Designing a minibinder for an OB-fold domain

How can a helical binder grip a surface that mixes positive charges, small hydrophobic patches and exposed backbone? Each calls for different chemistry, and covering a polar group costs energy unless it finds a partner. This is the problem posed by our target, an OB-fold nucleic acid binding domain-containing protein from Actinomycetota. Nothing here is measured: structures and binding outcomes alike are computational predictions.

Target sequence: MGIRNMVKGLKTPVDELDRQRVQGRFEPHREGRVALSECPLRQKVEVIGEVSRMRVVPRAGCPSLEIVVSDGSGEATAVFHGRRRIKGIGPGQAIALCGVARQSNGRMVFLNPAYTLLA

Starting binder: SELEKRLEEKKEDFAYISKALGEMIDAYDEFKKNNMPLADGQAEDDLKNIRTVRANLLKVLGQIEELEAQL

Here is the predicted structure of the unmutated complex.
Amino acid sequence: MGIRNMVKGLKTPVDELDRQRVQGRFEPHREGRVALSECPLRQKVEVIGEVSRMRVVPRAGCPSLEIVVSDGSGEATAVFHGRRRIKGIGPGQAIALCGVARQSNGRMVFLNPAYTLLA
Amino acid sequence: SELEKRLEEKKEDFAYISKALGEMIDAYDEFKKNNMPLADGQAEDDLKNIRTVRANLLKVLGQIEELEAQL
């Protein structure tokens, strides 16, 4: 308990400033797109954000690339089967995803979505 | 028992890869059906990865058949 409180004091202001930076980055680009905090399930949507983190989930014969996208209001994970990387996608890259979101293990997932890379 | 354990692990791999392959194909089909916006080269990359995953699925199937023949 005490150790977590000390670390919290050092971490909280930076995390909120970064959230606000990300929100400001994508707020002007909302036309035709859905905020991640308000993204409906089981219908086709377009969302926009930046890649916050990535990982490869190794599995025999079909590794999956997981890309977490944030717009300051929430997060979604894009899961791309059968590959370990996608050219042009790394932390900080602005990306639009088009597809159907689903809930999986408490997180919002876009499975093999269409994507475009933004400046 | 060891052979049976390896067989079950391969069957789990087969089930996972089969499901993933189907999901990749469904997504690709949906892109075409709905004229969804794609990055340059995504369609070609997605098809390449579908072919690779299908080849890997067939390899796992062959491994299952080989293990079953040993039981």

The 71-residue binder has two helices joined by a loop. Helix 1 runs from target R59 past H81 to A114, the loop lies by target A114 and Y115, and helix 2 returns past target R83 to G61. Every change is made in the binder, and each variant is built on and compared with the baseline, the best design so far.

1. Is the binder predicted to improve with M36W and E65K? Result: It appears so, by a large margin, and this becomes the baseline. In the loop, M36 lies against target K44, C98 and A114; tryptophan keeps these and also reaches G99. Position 65, in helix 2, makes no lasting contact with either side chain. The broad ring plausibly covers the patch better, although neither change is tested alone.

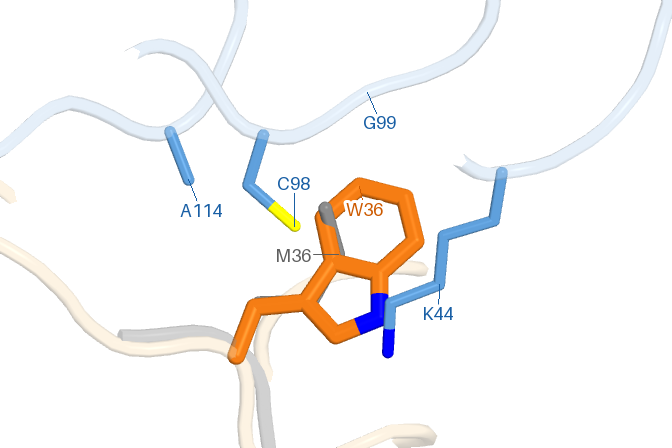
M36W beside target K44, C98, G99 and A114, with the old side chain gray, the new one orange and the target's residues blue. These views use one predicted model apiece and draw its polar contacts as dashes; a bond that most other predictions lack is treated as absent in the text.

2. What is the expected binding outcome of K59E? Result: Probably unchanged binding, so the baseline stays. Neither lysine nor glutamate at this helix 2 position engages the target, which may be why reversing the charge matters so little.

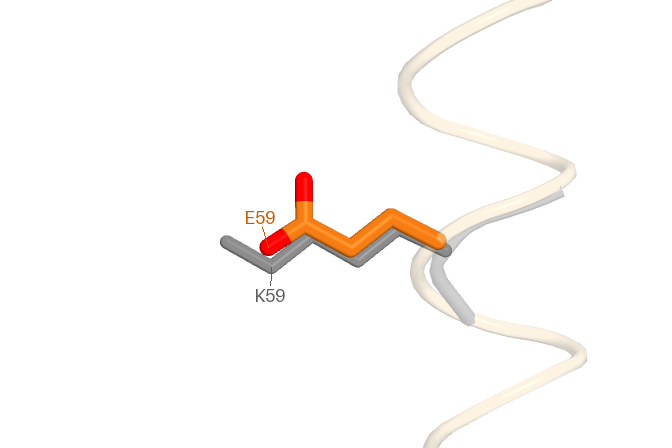
K59E, with no target residue near enough to draw.

3. Should E23D, A27V and A39V together count as a predicted gain of binding? Result: No, as a large loss. In the baseline, helix 1 residue E23 hydrogen-bonds to target H81 and touches L111, while A27 meets target N112. Loop residue A39 pairs backbone to backbone with target Y115. The variant has no reliable modelled placement, so crowding by the branched valines is only a guess.

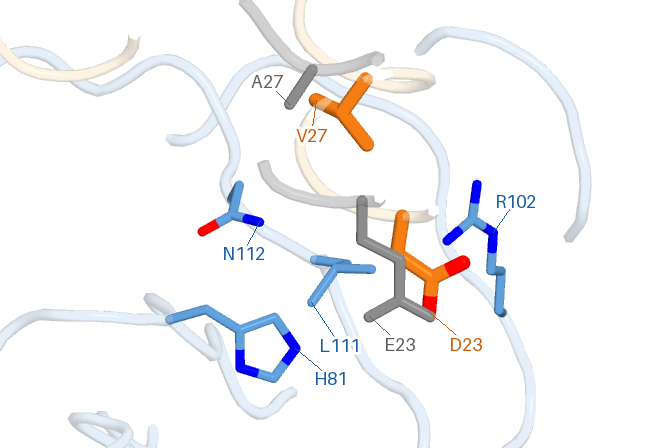
E23D and A27V near target H81, R102, L111 and N112.

4. Going by predicted binding, would we regret ordering Q42D with N49D? Result: Probably; binding gets much worse. Baseline Q42, in helix 2, hydrogen-bonds to the backbone of target P113 and Y115, and N49 rests on target R83. How the variant docks is uncertain. Aspartate is shorter than glutamine and cannot donate a side-chain hydrogen bond, so it may leave that backbone unsatisfied.

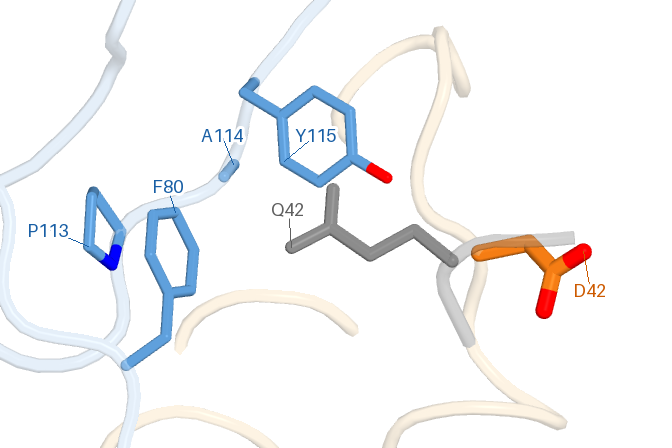
Q42D overlaid on the baseline pose, with target F80, P113, A114 and Y115.

5. Is Q42N predicted to bind more tightly than the baseline? Result: No, far less tightly. Asparagine keeps the amide but is one carbon shorter, and it loses hold of target P113 and Y115. Binder L38 also leaves target A114, and A39 loses its backbone bond. Binder N49 trades target R83 for a hydrogen bond to the H81 backbone. This single change suggests that glutamine's reach helps anchor the neighbouring loop.

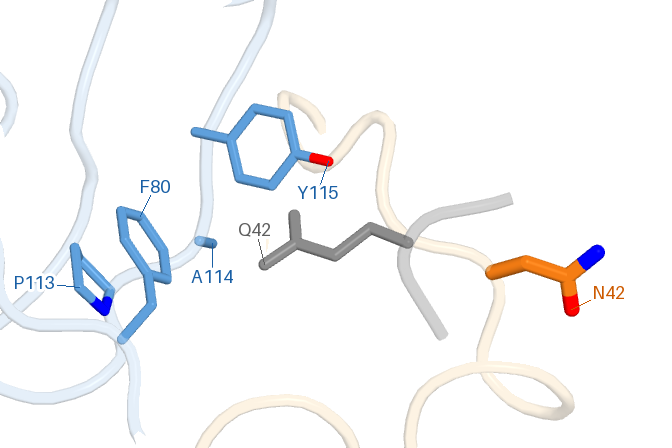
Q42N with target F80, P113, A114 and Y115.

6. After A39D and D46Y, is the binder expected to attach better? Result: No, less well. D39 loses the pairing with target Y115. In helix 2, Y46 gives up the salt bridge to target R83, instead touching Y115 and bonding to its backbone. The binder shifts: E23 bonds to target N112 rather than H81, Y16 loses its bond to target S64, and M24 leaves target H81. Binder K19 also approaches the like-charged target R102. The new contacts seem a poor exchange.

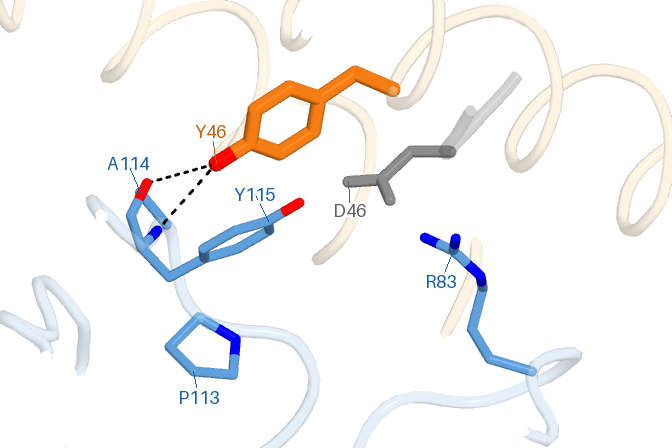
D46Y with target R83, P113, A114 and Y115.

7. Does V60A improve the binder in the predictions? Result: It appears so, and the change is carried forward. This helix 2 position has no persistent target contact before or after, so contacts do not explain the gain. Alanine favors helices more than valine does, which might help.

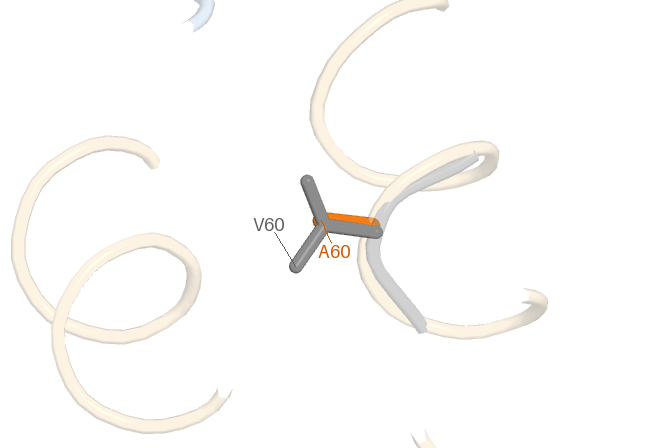
V60A, with no target residue within drawing range.

8. What binding outcome is expected from I17L with Q42S? Result: Probably much diminished binding. In helix 1, leucine touches target A60 and C62 where isoleucine touched G61. Serine makes none of glutamine's bonds. Binder D40 replaces A39 as the backbone partner of target Y115, while binder F31 and L38 lose target P113 and A114, respectively. The disturbed loop recalls Q42N, though I17L may contribute.

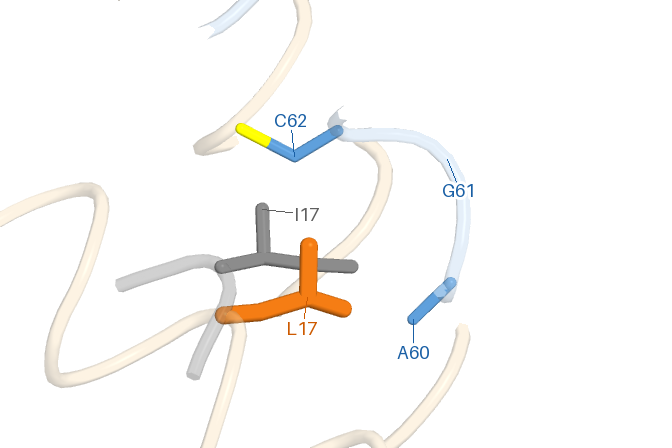
I17L beside target A60, G61 and C62.

9. Do R6E, E23I and F31N make a predicted gain-of-binding variant? Result: Yes, and all three, in helix 1, join the baseline. Position 6 stays clear of the target. I23 gives up the hydrogen bond to target H81 but keeps contact with L111, a natural partner for a hydrophobic side chain. N31 retains target A114 without phenylalanine's contact to P113. The credit cannot be divided among the changes.

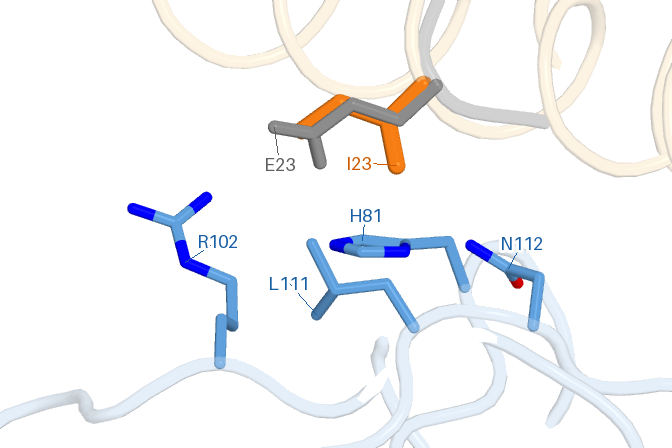
E23I near target H81, R102, L111 and N112.

10. Would the binding prediction make us regret ordering I23E, N31W and P37R? Result: Probably; binding is far worse, with no dependable docking. Baseline I23, N31 and loop residue P37 touch target L111, A114 and T116, respectively. Earlier baselines accommodate E23, so suspicion falls more on the bulky tryptophan or the loss of proline's rigidity.

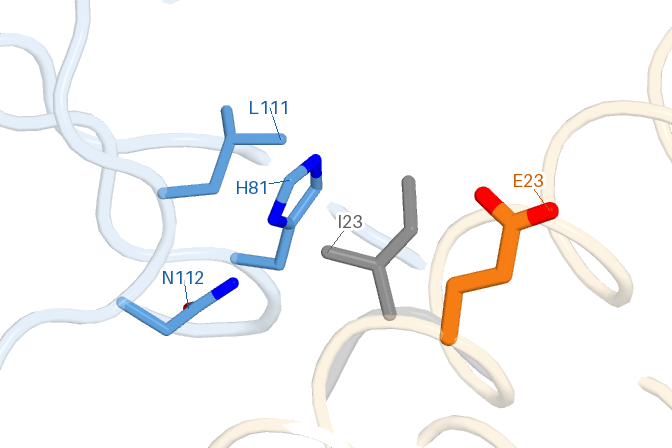
I23E superimposed on the baseline pose, with target H81, L111 and N112.

11. Is the variant with M24G and A39L modelled to bind more tightly? Result: No, much less tightly, and its position on the target is unresolved. Glycine removes the helix 1 side chain that rests on target H81 and may loosen the helix. Leucine adds bulk where A39 pairs with target Y115. Either could be responsible.

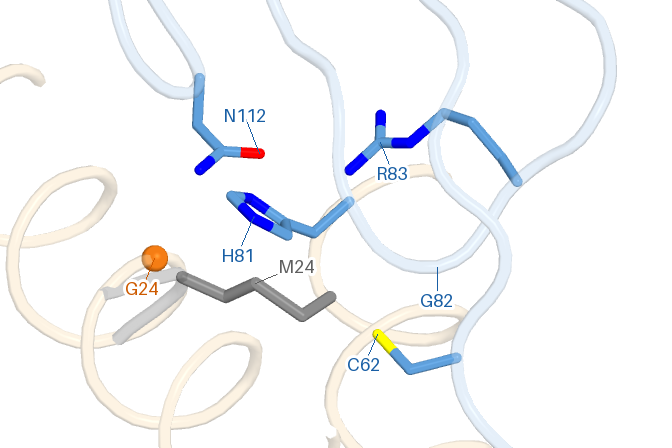
M24G placed on the baseline pose, with target C62, H81, G82, R83 and N112.

12. With I23R, N34F and Q42R, is better attachment predicted? Result: No, it is much poorer. R23 keeps target L111 and adds H81. F34, at the end of helix 1, still touches target K44 but cannot make asparagine's hydrogen bond to it. R42 finds no stable partner, and binder W36, P37 and A39 lose target G99, T116 and the Y115 backbone bond, respectively. Length alone seems no substitute for glutamine's fit.

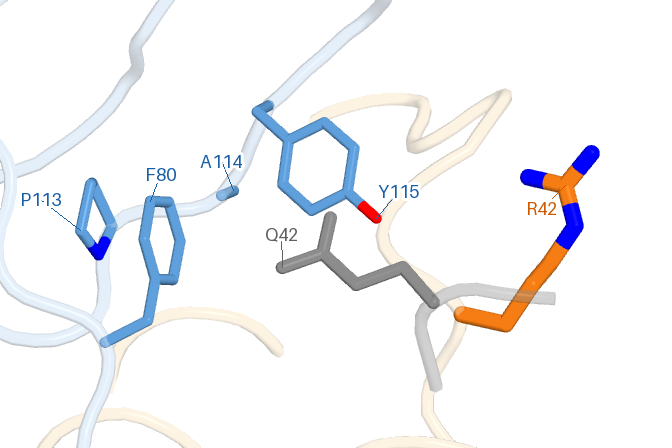
Q42R with target F80, P113, A114 and Y115.

13. Is the binder computed to improve with I23L? Result: It appears not; little changes, and I23 stays. Leucine keeps target L111 and also touches H81. Either hydrophobic isomer seems to serve, and an added contact need not bring a gain.

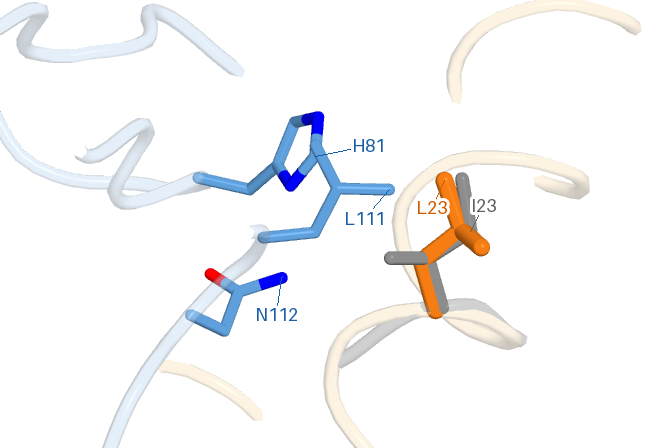
I23L beside target H81, L111 and N112.

14. What is expected of binding after I23V, A27L and P37A? Result: Probably a large decline. The shorter V23 only grazes target H81, L111 and N112. L27 still meets target N112, and A37 bonds through its backbone to target T116, where proline packed. Poorer coverage of L111, crowding at position 27 or a looser loop could each contribute.

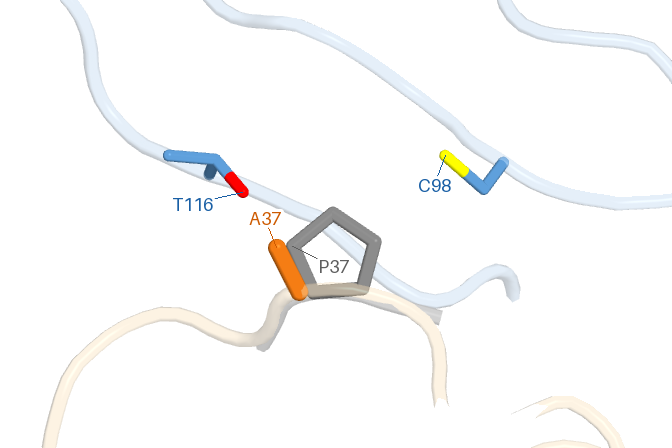
P37A with target C98 and T116.

15. Should M24P be considered a predicted gain of binding? Result: No, it loses heavily, and no trustworthy binding arrangement emerges. Proline removes methionine's reach toward target H81 and lacks the backbone NH needed within a helix, so it probably harms both the contact and helix 1.

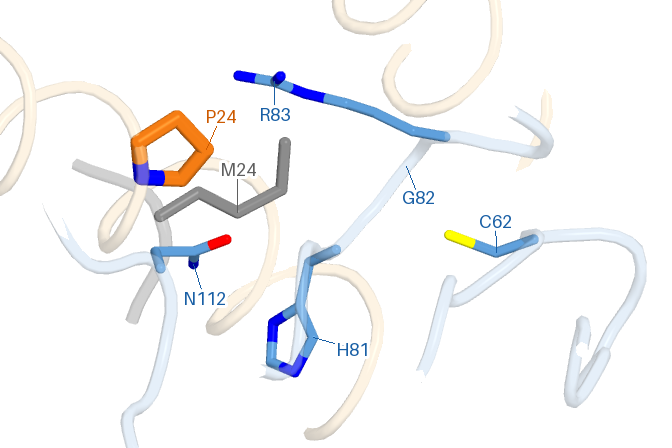
M24P near target C62, H81, G82, R83 and N112.

16. On predicted binding, is Q42H with V53I an order we would regret? Result: Probably; binding gets much worse. Histidine still touches and hydrogen-bonds to target Y115 but loses the bond to the P113 backbone. In helix 2, I53 adds target G82 to valine's contact with C62, while N49 leaves target R83. The rigid ring may copy glutamine only in part, though V53I is not ruled out.

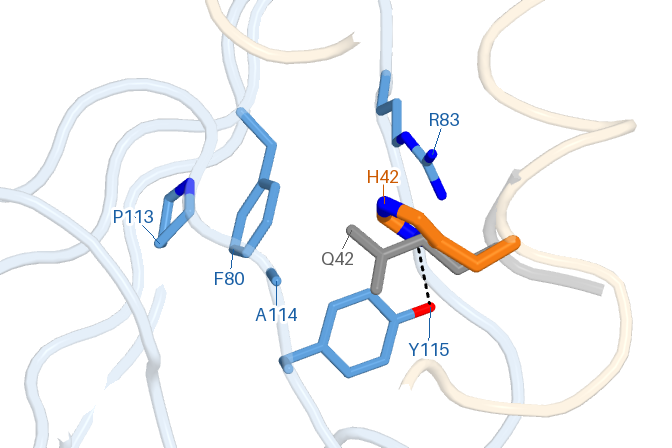
Q42H with target F80, R83, P113, A114 and Y115.

17. Are Y16N, A20I and D46E expected to tighten binding? Result: No, to weaken it. In helix 1, N16 loses tyrosine's contacts with target R59 and C62, while I20 keeps alanine's with target C62 and H81. E46 only brushes target R83 and P113, so keeping the charge does not keep the salt bridge. Binder N31 gains a bond to the target N112 backbone, but binder I17 and I23 lose target G61 and L111, perhaps because I20 props the helix away.

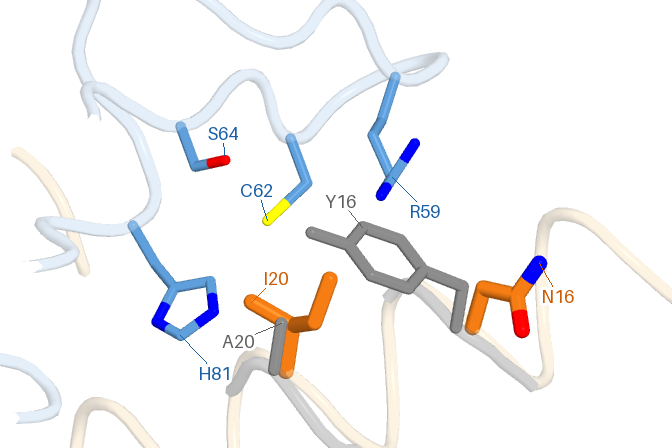
A20I and Y16N with target R59, C62, S64 and H81.

18. After M24F, A27V and N56K, does the modelled binder attach better? Result: No, far less well, and it has no clear docked position. Baseline M24 and A27 touch target H81 and N112, while N56, in helix 2, bonds to the backbone of target G61. Bulkier residues may crowd the first two sites, and lysine may miss that bond.

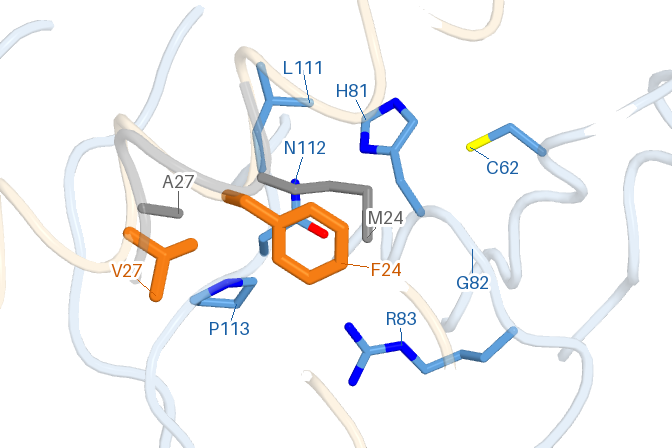
M24F and A27V overlaid on the baseline pose, with target C62, H81, G82, R83, L111, N112 and P113.

The best design overall is variant 9, which carries R6E, E23I, F31N, M36W, V60A and E65K. It is predicted to bind far better than the start, with a confidently modelled interface.

Final binder: SELEKELEEKKEDFAYISKALGIMIDAYDENKKNNWPLADGQAEDDLKNIRTVRANLLKALGQIKELEAQL

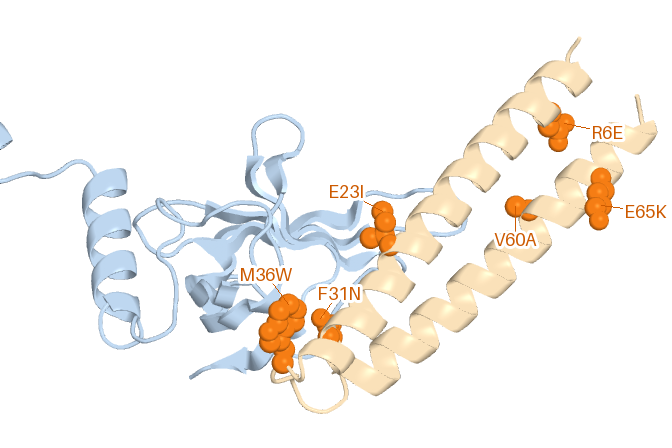
The whole final complex, with the target pale blue, the binder pale orange and side chains that differ from the start as orange spheres.

What does this target want from a binder? The predictions favor glutamine at binder position 42, bonding to the backbone of target P113 and Y115, with a small A39 pairing alongside. They favor a broad aromatic at 36, over target K44, C98, G99 and A114, and isoleucine or leucine at 23, against target L111. The preferred design also keeps binder M24 on target H81, Y16 on target R59 and C62, alanines at 20 and 27, and proline at 37. Its polar contacts include binder D46 with target R83, N34 with target K44 and N56 with the target G61 backbone.

The predictions argue against replacing Q42, putting proline or glycine at 24, enlarging the alanines at 20, 27 or 39, and disturbing the D46 salt bridge. Among these warnings, only Q42N and M24P are tested alone; the rest come from combined changes and are less certain.